# Tuning a minibinder against a Lactobacillales epimerase

The target is a dTDP-4-dehydrorhamnose 3,5-epimerase family protein from Lactobacillales.

Target sequence: AEGKLQNNVSFSRKNVLRGLHAEPWDKYTSVADNGKVLGTWVDLREGETFGNIYQTVIDASKGIFVPRGVANGFQVLSDTVSYSYLVNDYWALELKPKYAFVNYSDPELGIEWENLEEAEVSEADKHHPLLKDVKPLKKEDLE

Starting binder sequence: HLSWKEVIKQAVRKLFKMMREAFFSPPMKGFAAIILDKEINKPFLELQKLLKEAEKNENDEELLEKILKLIAKIEKLVVEQAEKEYEEYEKRNQ

The predicted pose of the binder on its target:
Amino acid sequence: AEGKLQNNVSFSRKNVLRGLHAEPWDKYTSVADNGKVLGTWVDLREGETFGNIYQTVIDASKGIFVPRGVANGFQVLSDTVSYSYLVNDYWALELKPKYAFVNYSDPELGIEWENLEEAEVSEADKHHPLLKDVKPLKKEDLE
Amino acid sequence: HLSWKEVIKQAVRKLFKMMREAFFSPPMKGFAAIILDKEINKPFLELQKLLKEAEKNENDEELLEKILKLIAKIEKLVVEQAEKEYEEYEKRNQ
């Protein structure tokens, strides 16, 4: 079995909006320049914390560790941003966690996206389930 | 004898596992993500730079040592933050 690290920096323009994705790996993210994003996280893990929502503006003063099973997304607030991430991508056949998604525009989330009408959102990200329709991620799928 | 690439991957995996366990295991449940302040974020960004350099310069023992030392520094800072947050949690719940 092969594991690999993903270590990338992406460049994005104002109003680009990505998410909300819960990946099967832990992820560290940060702003690598003087840009800013609105970061958003929704816990999709089965249990008491399912549906917990957190959002904050991220700039170079902060780094964010996102554990597996927590959906994450962002909207670029500055004119441009360099947004970096490091991922511990380990493949294990018997412990393979699954991706999960939740719709960025779900009103139940209460996210205050800036200038939503001009947001640049991928087709895939427009079609994720609402929170009420998301199947919570089980502990055994996240180990 | 592990390759340098494997040593680095195992070290990063260990760091992330430690972070997940330190911040997202009971009694600290309820956190969705953890915010790392500038004192931790800065060495993380440096780590990412060194990891990219390592992709180009396999078998550079000095670079490997820098990477492992930086990971150890980050681990210490994360443990300190986690201990502080746990102490604050206990005080609120007495």

Nothing here comes from an experiment: structures and binding effects alike are computational predictions.

## 1. p.Arg13Trp + p.Phe16Ser

Does p.Arg13Trp + p.Phe16Ser make this a weaker binder? Yes, it is predicted to be far weaker.

Phe16, on the binder's first helix, rests against target Asp26, Tyr28, Phe65 and Leu86. Serine trades all that for a hydrogen bond to Asp26, while Trp13 picks up target Asn88. Emptying a largely hydrophobic patch is the likely problem, though the changes are not tested separately.

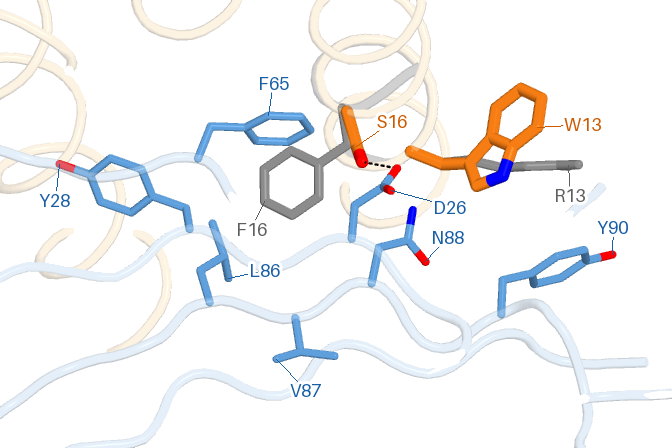
p.Arg13Trp + p.Phe16Ser, with old side chains in gray, new ones in orange, and target residues including Asp26, Tyr28, Phe65 and Asn88 in blue. Dashes in these pictures mark polar contacts in a single prediction; the text counts only contacts that most of the models share.

## 2. p.Ala33Lys + p.Asp37Gly

Is binding gained or reduced with p.Ala33Lys + p.Asp37Gly? Neither; the prediction hardly moves.

Both changes are in binder loops. Lys33 loses alanine's contact with target Trp41, and position 37 grazes target Ser61 either way. The starting design remains the baseline.

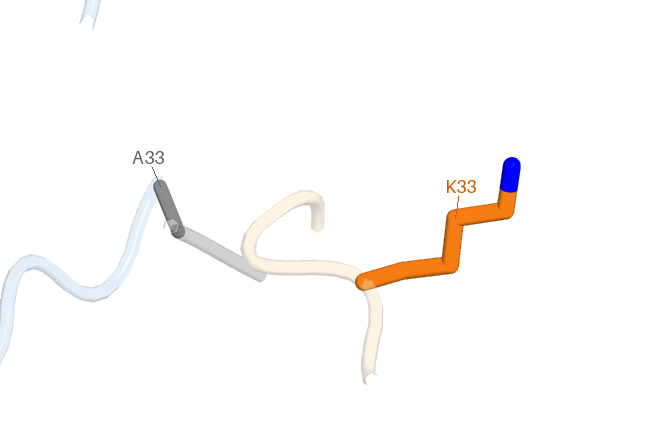
p.Ala33Lys, with the old binder overlaid on the new pose and no target residue near enough to draw.

## 3. p.Ile35Glu + p.Leu36Met

Does p.Ile35Glu + p.Leu36Met give a better, worse or equivalent binder? A better one by prediction, and it becomes the baseline.

Both residues lie on the binder strand that pairs with a target strand. Glu35 keeps isoleucine's packing against target Tyr54, Lys62 and Ile64, and adds hydrogen bonds to Tyr54 and Thr56 and a salt bridge to Lys62. Met36 retains contact with target Tyr28 and the backbone hydrogen bond to Gly63. Glutamate's new polar partners plausibly explain the gain, but methionine may contribute.

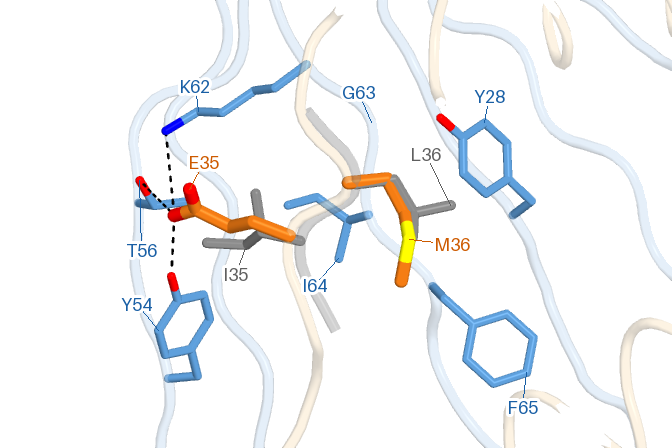
p.Ile35Glu + p.Leu36Met beside target Tyr28, Tyr54, Thr56 and Lys62.

## 4. p.Ala33Met

Which binds more strongly, p.Ala33Met or the baseline? Neither; they look equivalent in the model.

Methionine extends this loop position's reach from target Trp41 to Tyr54 and Ile64. Meanwhile, binder Phe16 loses touch with target Lys27 and Tyr28, so gains and losses may cancel.

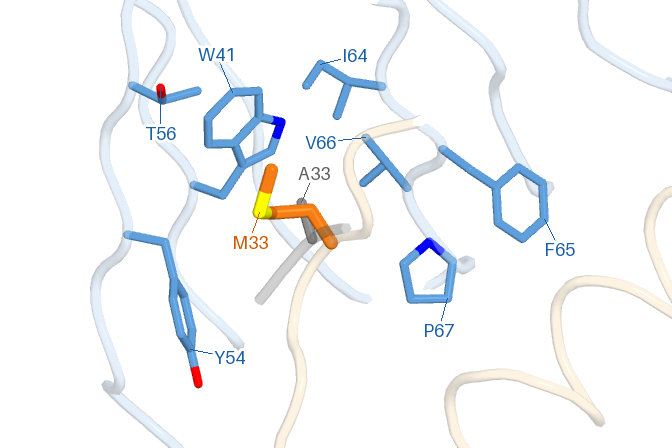
p.Ala33Met near target Trp41, Tyr54 and Ile64.

## 5. p.Ala32Pro

Does p.Ala32Pro weaken the binder? No, predicted binding is stronger, and this variant is the new baseline.

Alanine at this loop position touches target Trp41 and Asp43. Proline keeps both and adds Asn52, Ile53, Tyr54 and Val70, while the backbone of binder Gly30 gains a hydrogen bond to target Asn52. The ring probably fills the site better, and its restricted backbone may steady the loop.

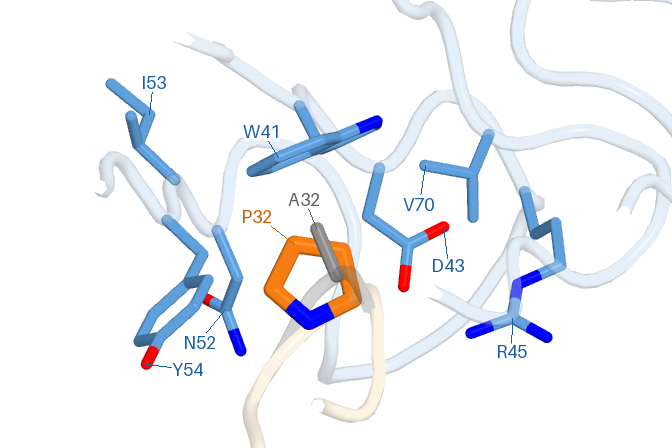
p.Ala32Pro among target Trp41, Asp43, Asn52, Ile53, Tyr54 and Val70.

## 6. p.Pro32Val + p.Asp37Pro

Is binding gained or reduced with p.Pro32Val + p.Asp37Pro? Neither; computed binding is about the same.

Valine holds on to target Trp41, Asp43, Asn52 and Tyr54 but misses Ile53 and Val70. Binder position 37 stays peripheral. A compact nonpolar group larger than alanine may be enough at 32, although Pro37 could be masking a cost. The baseline keeps Pro32.

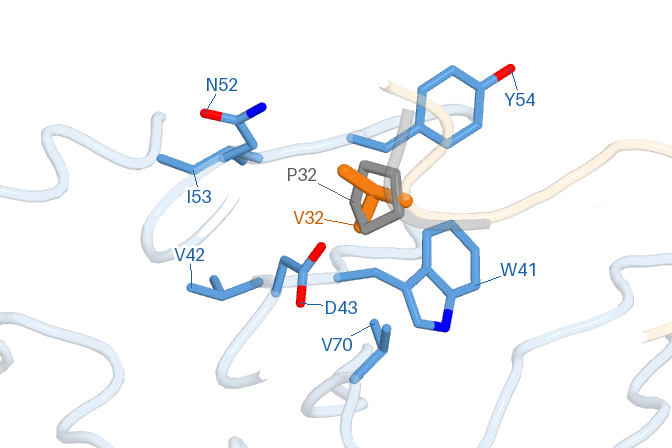
p.Pro32Val near target Trp41, Asp43, Asn52 and Tyr54.

## 7. p.Arg13Gln + p.Phe44Tyr

Is p.Arg13Gln + p.Phe44Tyr better, worse or equivalent? It is modelled as a worse binder.

Gln13 settles against target Asn88 and Tyr90, where arginine only brushes Asn88. On the binder's second helix, Tyr44 keeps target Tyr28 and adds Leu86. Elsewhere, binder Phe24 and Gln48 lose some packing and other residues gain some. These mixed shifts do not clearly explain the loss.

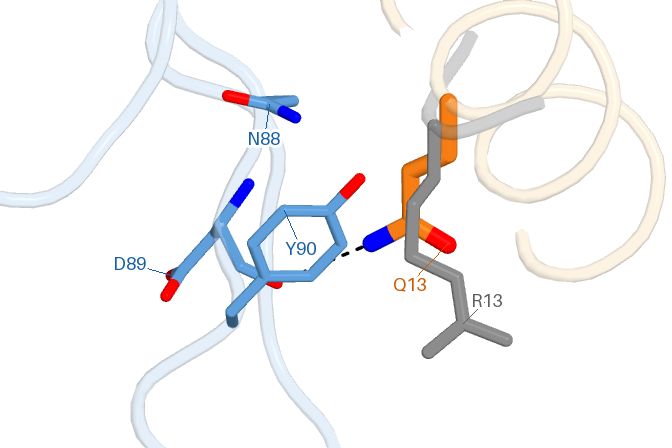
p.Arg13Gln beside target Asn88, Asp89 and Tyr90.

## 8. p.Pro27Phe

Which binds more strongly, p.Pro27Phe or the baseline? The baseline is predicted to.

Pro27, in a binder loop, leans on target Thr49, whereas phenylalanine finds no lasting partner. Losing that contact, proline's constraint on the loop, or both could be responsible.

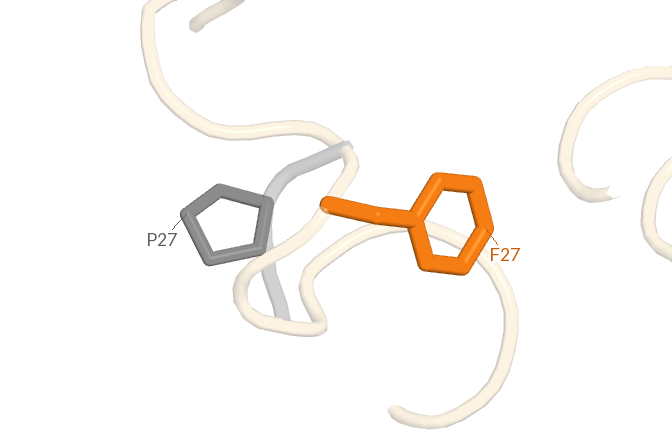
p.Pro27Phe, with the old binder superimposed on the new pose and no target residue within drawing range.

## 9. p.Pro27Phe + p.Lys52Arg

Does p.Pro27Phe + p.Lys52Arg weaken the binder? Yes, it is expected to bind less well than the baseline.

Phe27 again gives up target Thr49. Arg52, on the second helix, skims target Asn7 and Val9 just as lysine does. A new salt bridge from binder Lys29 to target Glu48 apparently cannot compensate.

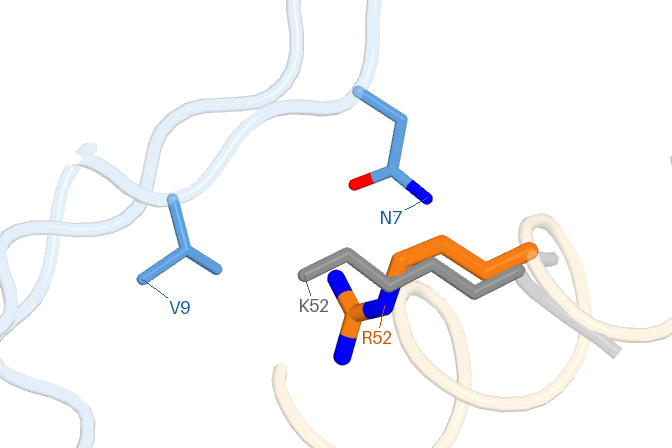
p.Lys52Arg near target Asn7 and Val9.

## 10. p.Lys52Arg + p.Leu70Thr

Is binding gained or reduced with p.Lys52Arg + p.Leu70Thr? Neither; modelled binding is essentially unchanged.

Binder position 52 still makes only glancing contact with target Asn7 and Val9. Position 70, on the third helix, has no stable target contact as either leucine or threonine.

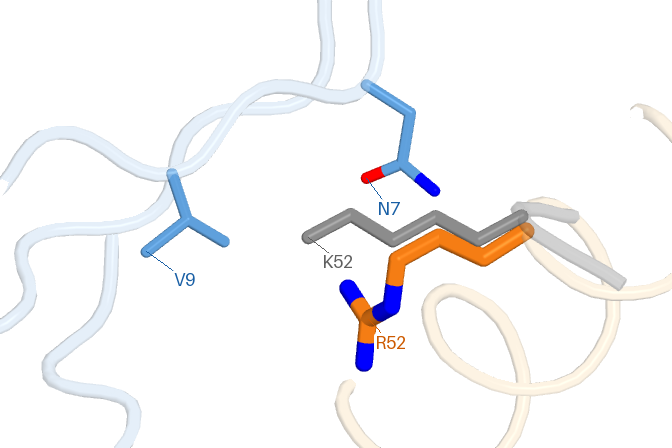
p.Lys52Arg alongside target Asn7 and Val9.

## 11. p.Phe24Lys + p.Arg92Ala

Is p.Phe24Lys + p.Arg92Ala better, worse or equivalent? Roughly equivalent, by prediction.

On the first helix, Lys24 abandons phenylalanine's contacts with target Phe65 and Pro67. Position 92, on the third helix, engages the target in neither form. Binder Phe24 thus seems dispensable, perhaps because Phe16, Met19 and Arg20 cover the same target residues between them.

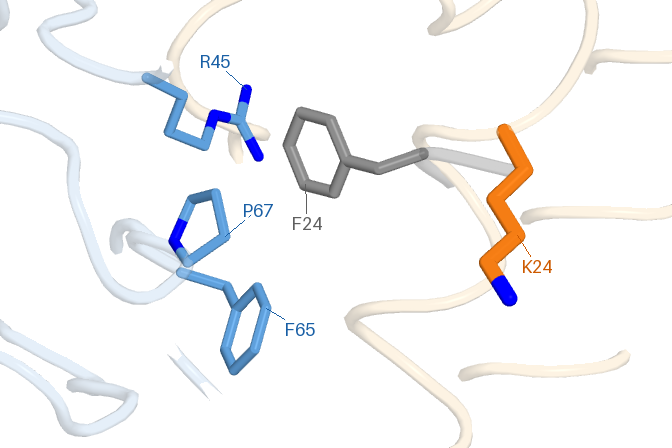
p.Phe24Lys with target Arg45, Phe65 and Pro67.

## 12. p.Phe31Leu

Which binds more strongly, p.Phe31Leu or the baseline? Neither; the predictions are about level.

Both side chains lie against target Tyr54, which suggests that this loop contact does not require an aromatic ring.

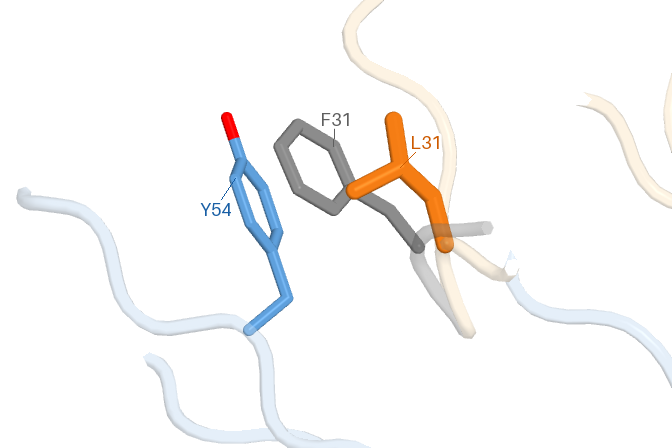
p.Phe31Leu beside target Tyr54.

## 13. p.Arg20Ile + p.Leu45Tyr

Does p.Arg20Ile + p.Leu45Tyr make a weaker binder? Yes, computed binding is weaker.

Arg20, on the first helix, lies across target Asp26, Phe65, Pro67 and Arg68, forming a salt bridge with Asp26. Isoleucine keeps most of the packing and avoids the like charge of Arg68, but cannot form the bridge. On the second helix, Tyr45 presses on target Ala32, which leucine only grazes. The missing bridge is a reasonable suspect, though binder Phe16 also slips off target Tyr28.

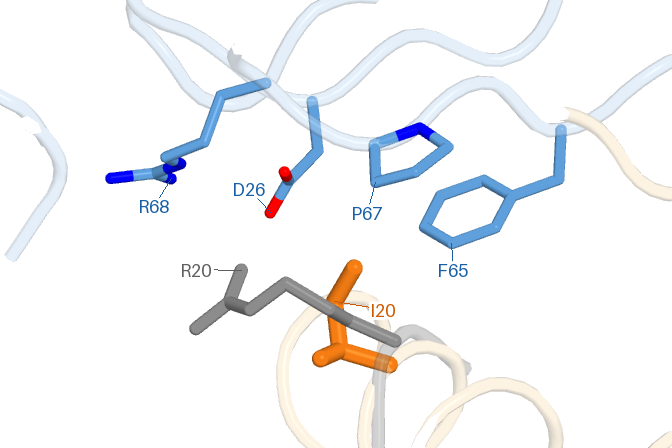
p.Arg20Ile with target Asp26, Phe65, Pro67 and Arg68.

## 14. p.Lys52Arg

Is binding gained or reduced with p.Lys52Arg alone? Neither; it is predicted to stay about the same.

The swap preserves both the positive charge and the faint contact with target Asn7 and Val9. That supports p.Pro27Phe as the source of the loss in variant 9.

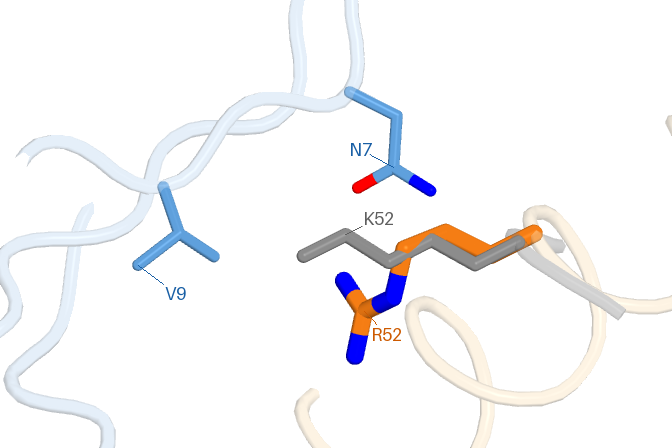
p.Lys52Arg next to target Asn7 and Val9.

## 15. p.Arg20Gln + p.Leu51Glu

Is p.Arg20Gln + p.Leu51Glu better, worse or equivalent? The prediction is a worse binder.

Gln20 loses the salt bridge to target Asp26 and most of arginine's packing. On the second helix, Glu51 exchanges leucine's hydrophobic contact with target Leu86 for contact with Leu5 and a hydrogen bond to Asn7. Either change could hurt, though this variant and variant 13 both lose the bridge.

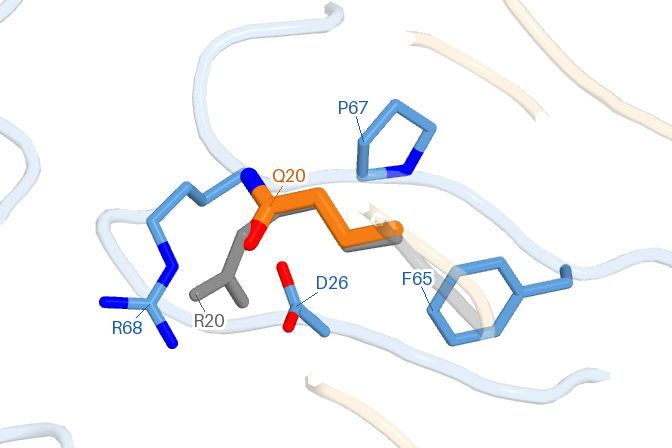
p.Arg20Gln with target Asp26, Phe65, Pro67 and Arg68.

## 16. p.Lys9Glu + p.Leu45Arg

Which binds more strongly, p.Lys9Glu + p.Leu45Arg or the baseline? Neither; they are modelled as near equals.

On the first helix, Glu9 loses lysine's hydrogen bond to the backbone of target Gly3 and instead rests against Gly3 and Leu5. Binder Arg45 gains hydrogen bonds to target Ser30 and Ser84. The effects may offset each other, or both may be small.

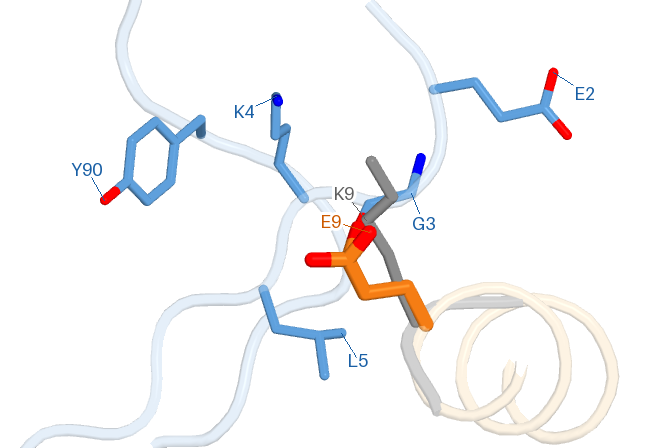
p.Lys9Glu near target Glu2, Gly3, Lys4 and Leu5.

## What this target wants from a binder

The best design is variant 5, carrying p.Ala32Pro + p.Ile35Glu + p.Leu36Met. It is predicted to bind far better than the starting design, and its interface is modelled with confidence.

Final binder sequence: HLSWKEVIKQAVRKLFKMMREAFFSPPMKGFPAIEMDKEINKPFLELQKLLKEAEKNENDEELLEKILKLIAKIEKLVVEQAEKEYEEYEKRNQ

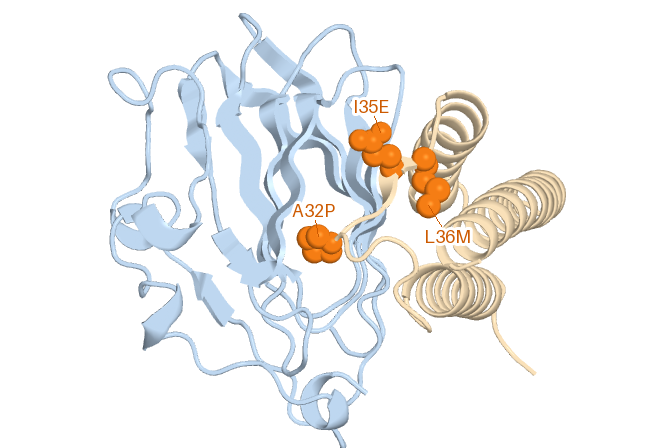
The final complex, with the target in pale blue, the binder in pale orange, and the side chains changed by p.Ala32Pro + p.Ile35Glu + p.Leu36Met as orange spheres.

The predictions favor a binder whose strand pairs with the target's, through backbone hydrogen bonds from Ile34 and Met36 to target Phe65 and Gly63. Glu35, tested only together with Met36, supplies a negative charge for target Lys62 and accepts hydrogen bonds from Tyr54 and Thr56. In the preceding loop, they favor proline at 27 and a compact nonpolar residue at 32, proline or possibly valine.

On the first helix, paired changes point to a large hydrophobic ring at 16, against target Tyr28, Phe65 and Leu86, and to arginine at 20, opposite target Asp26. The second helix contributes nonpolar packing through Phe44 and Leu51, and hydrogen bonds through Asn41 and Gln48, two positions that no variant tests.

Binder positions 24, 31, 33, 37 and 52 appear to tolerate the substitutions tried. The predictions argue against phenylalanine at 27 and, less directly, against shrinking Phe16, neutralizing Arg20, placing an acid at 51, or combining Gln13 with Tyr44.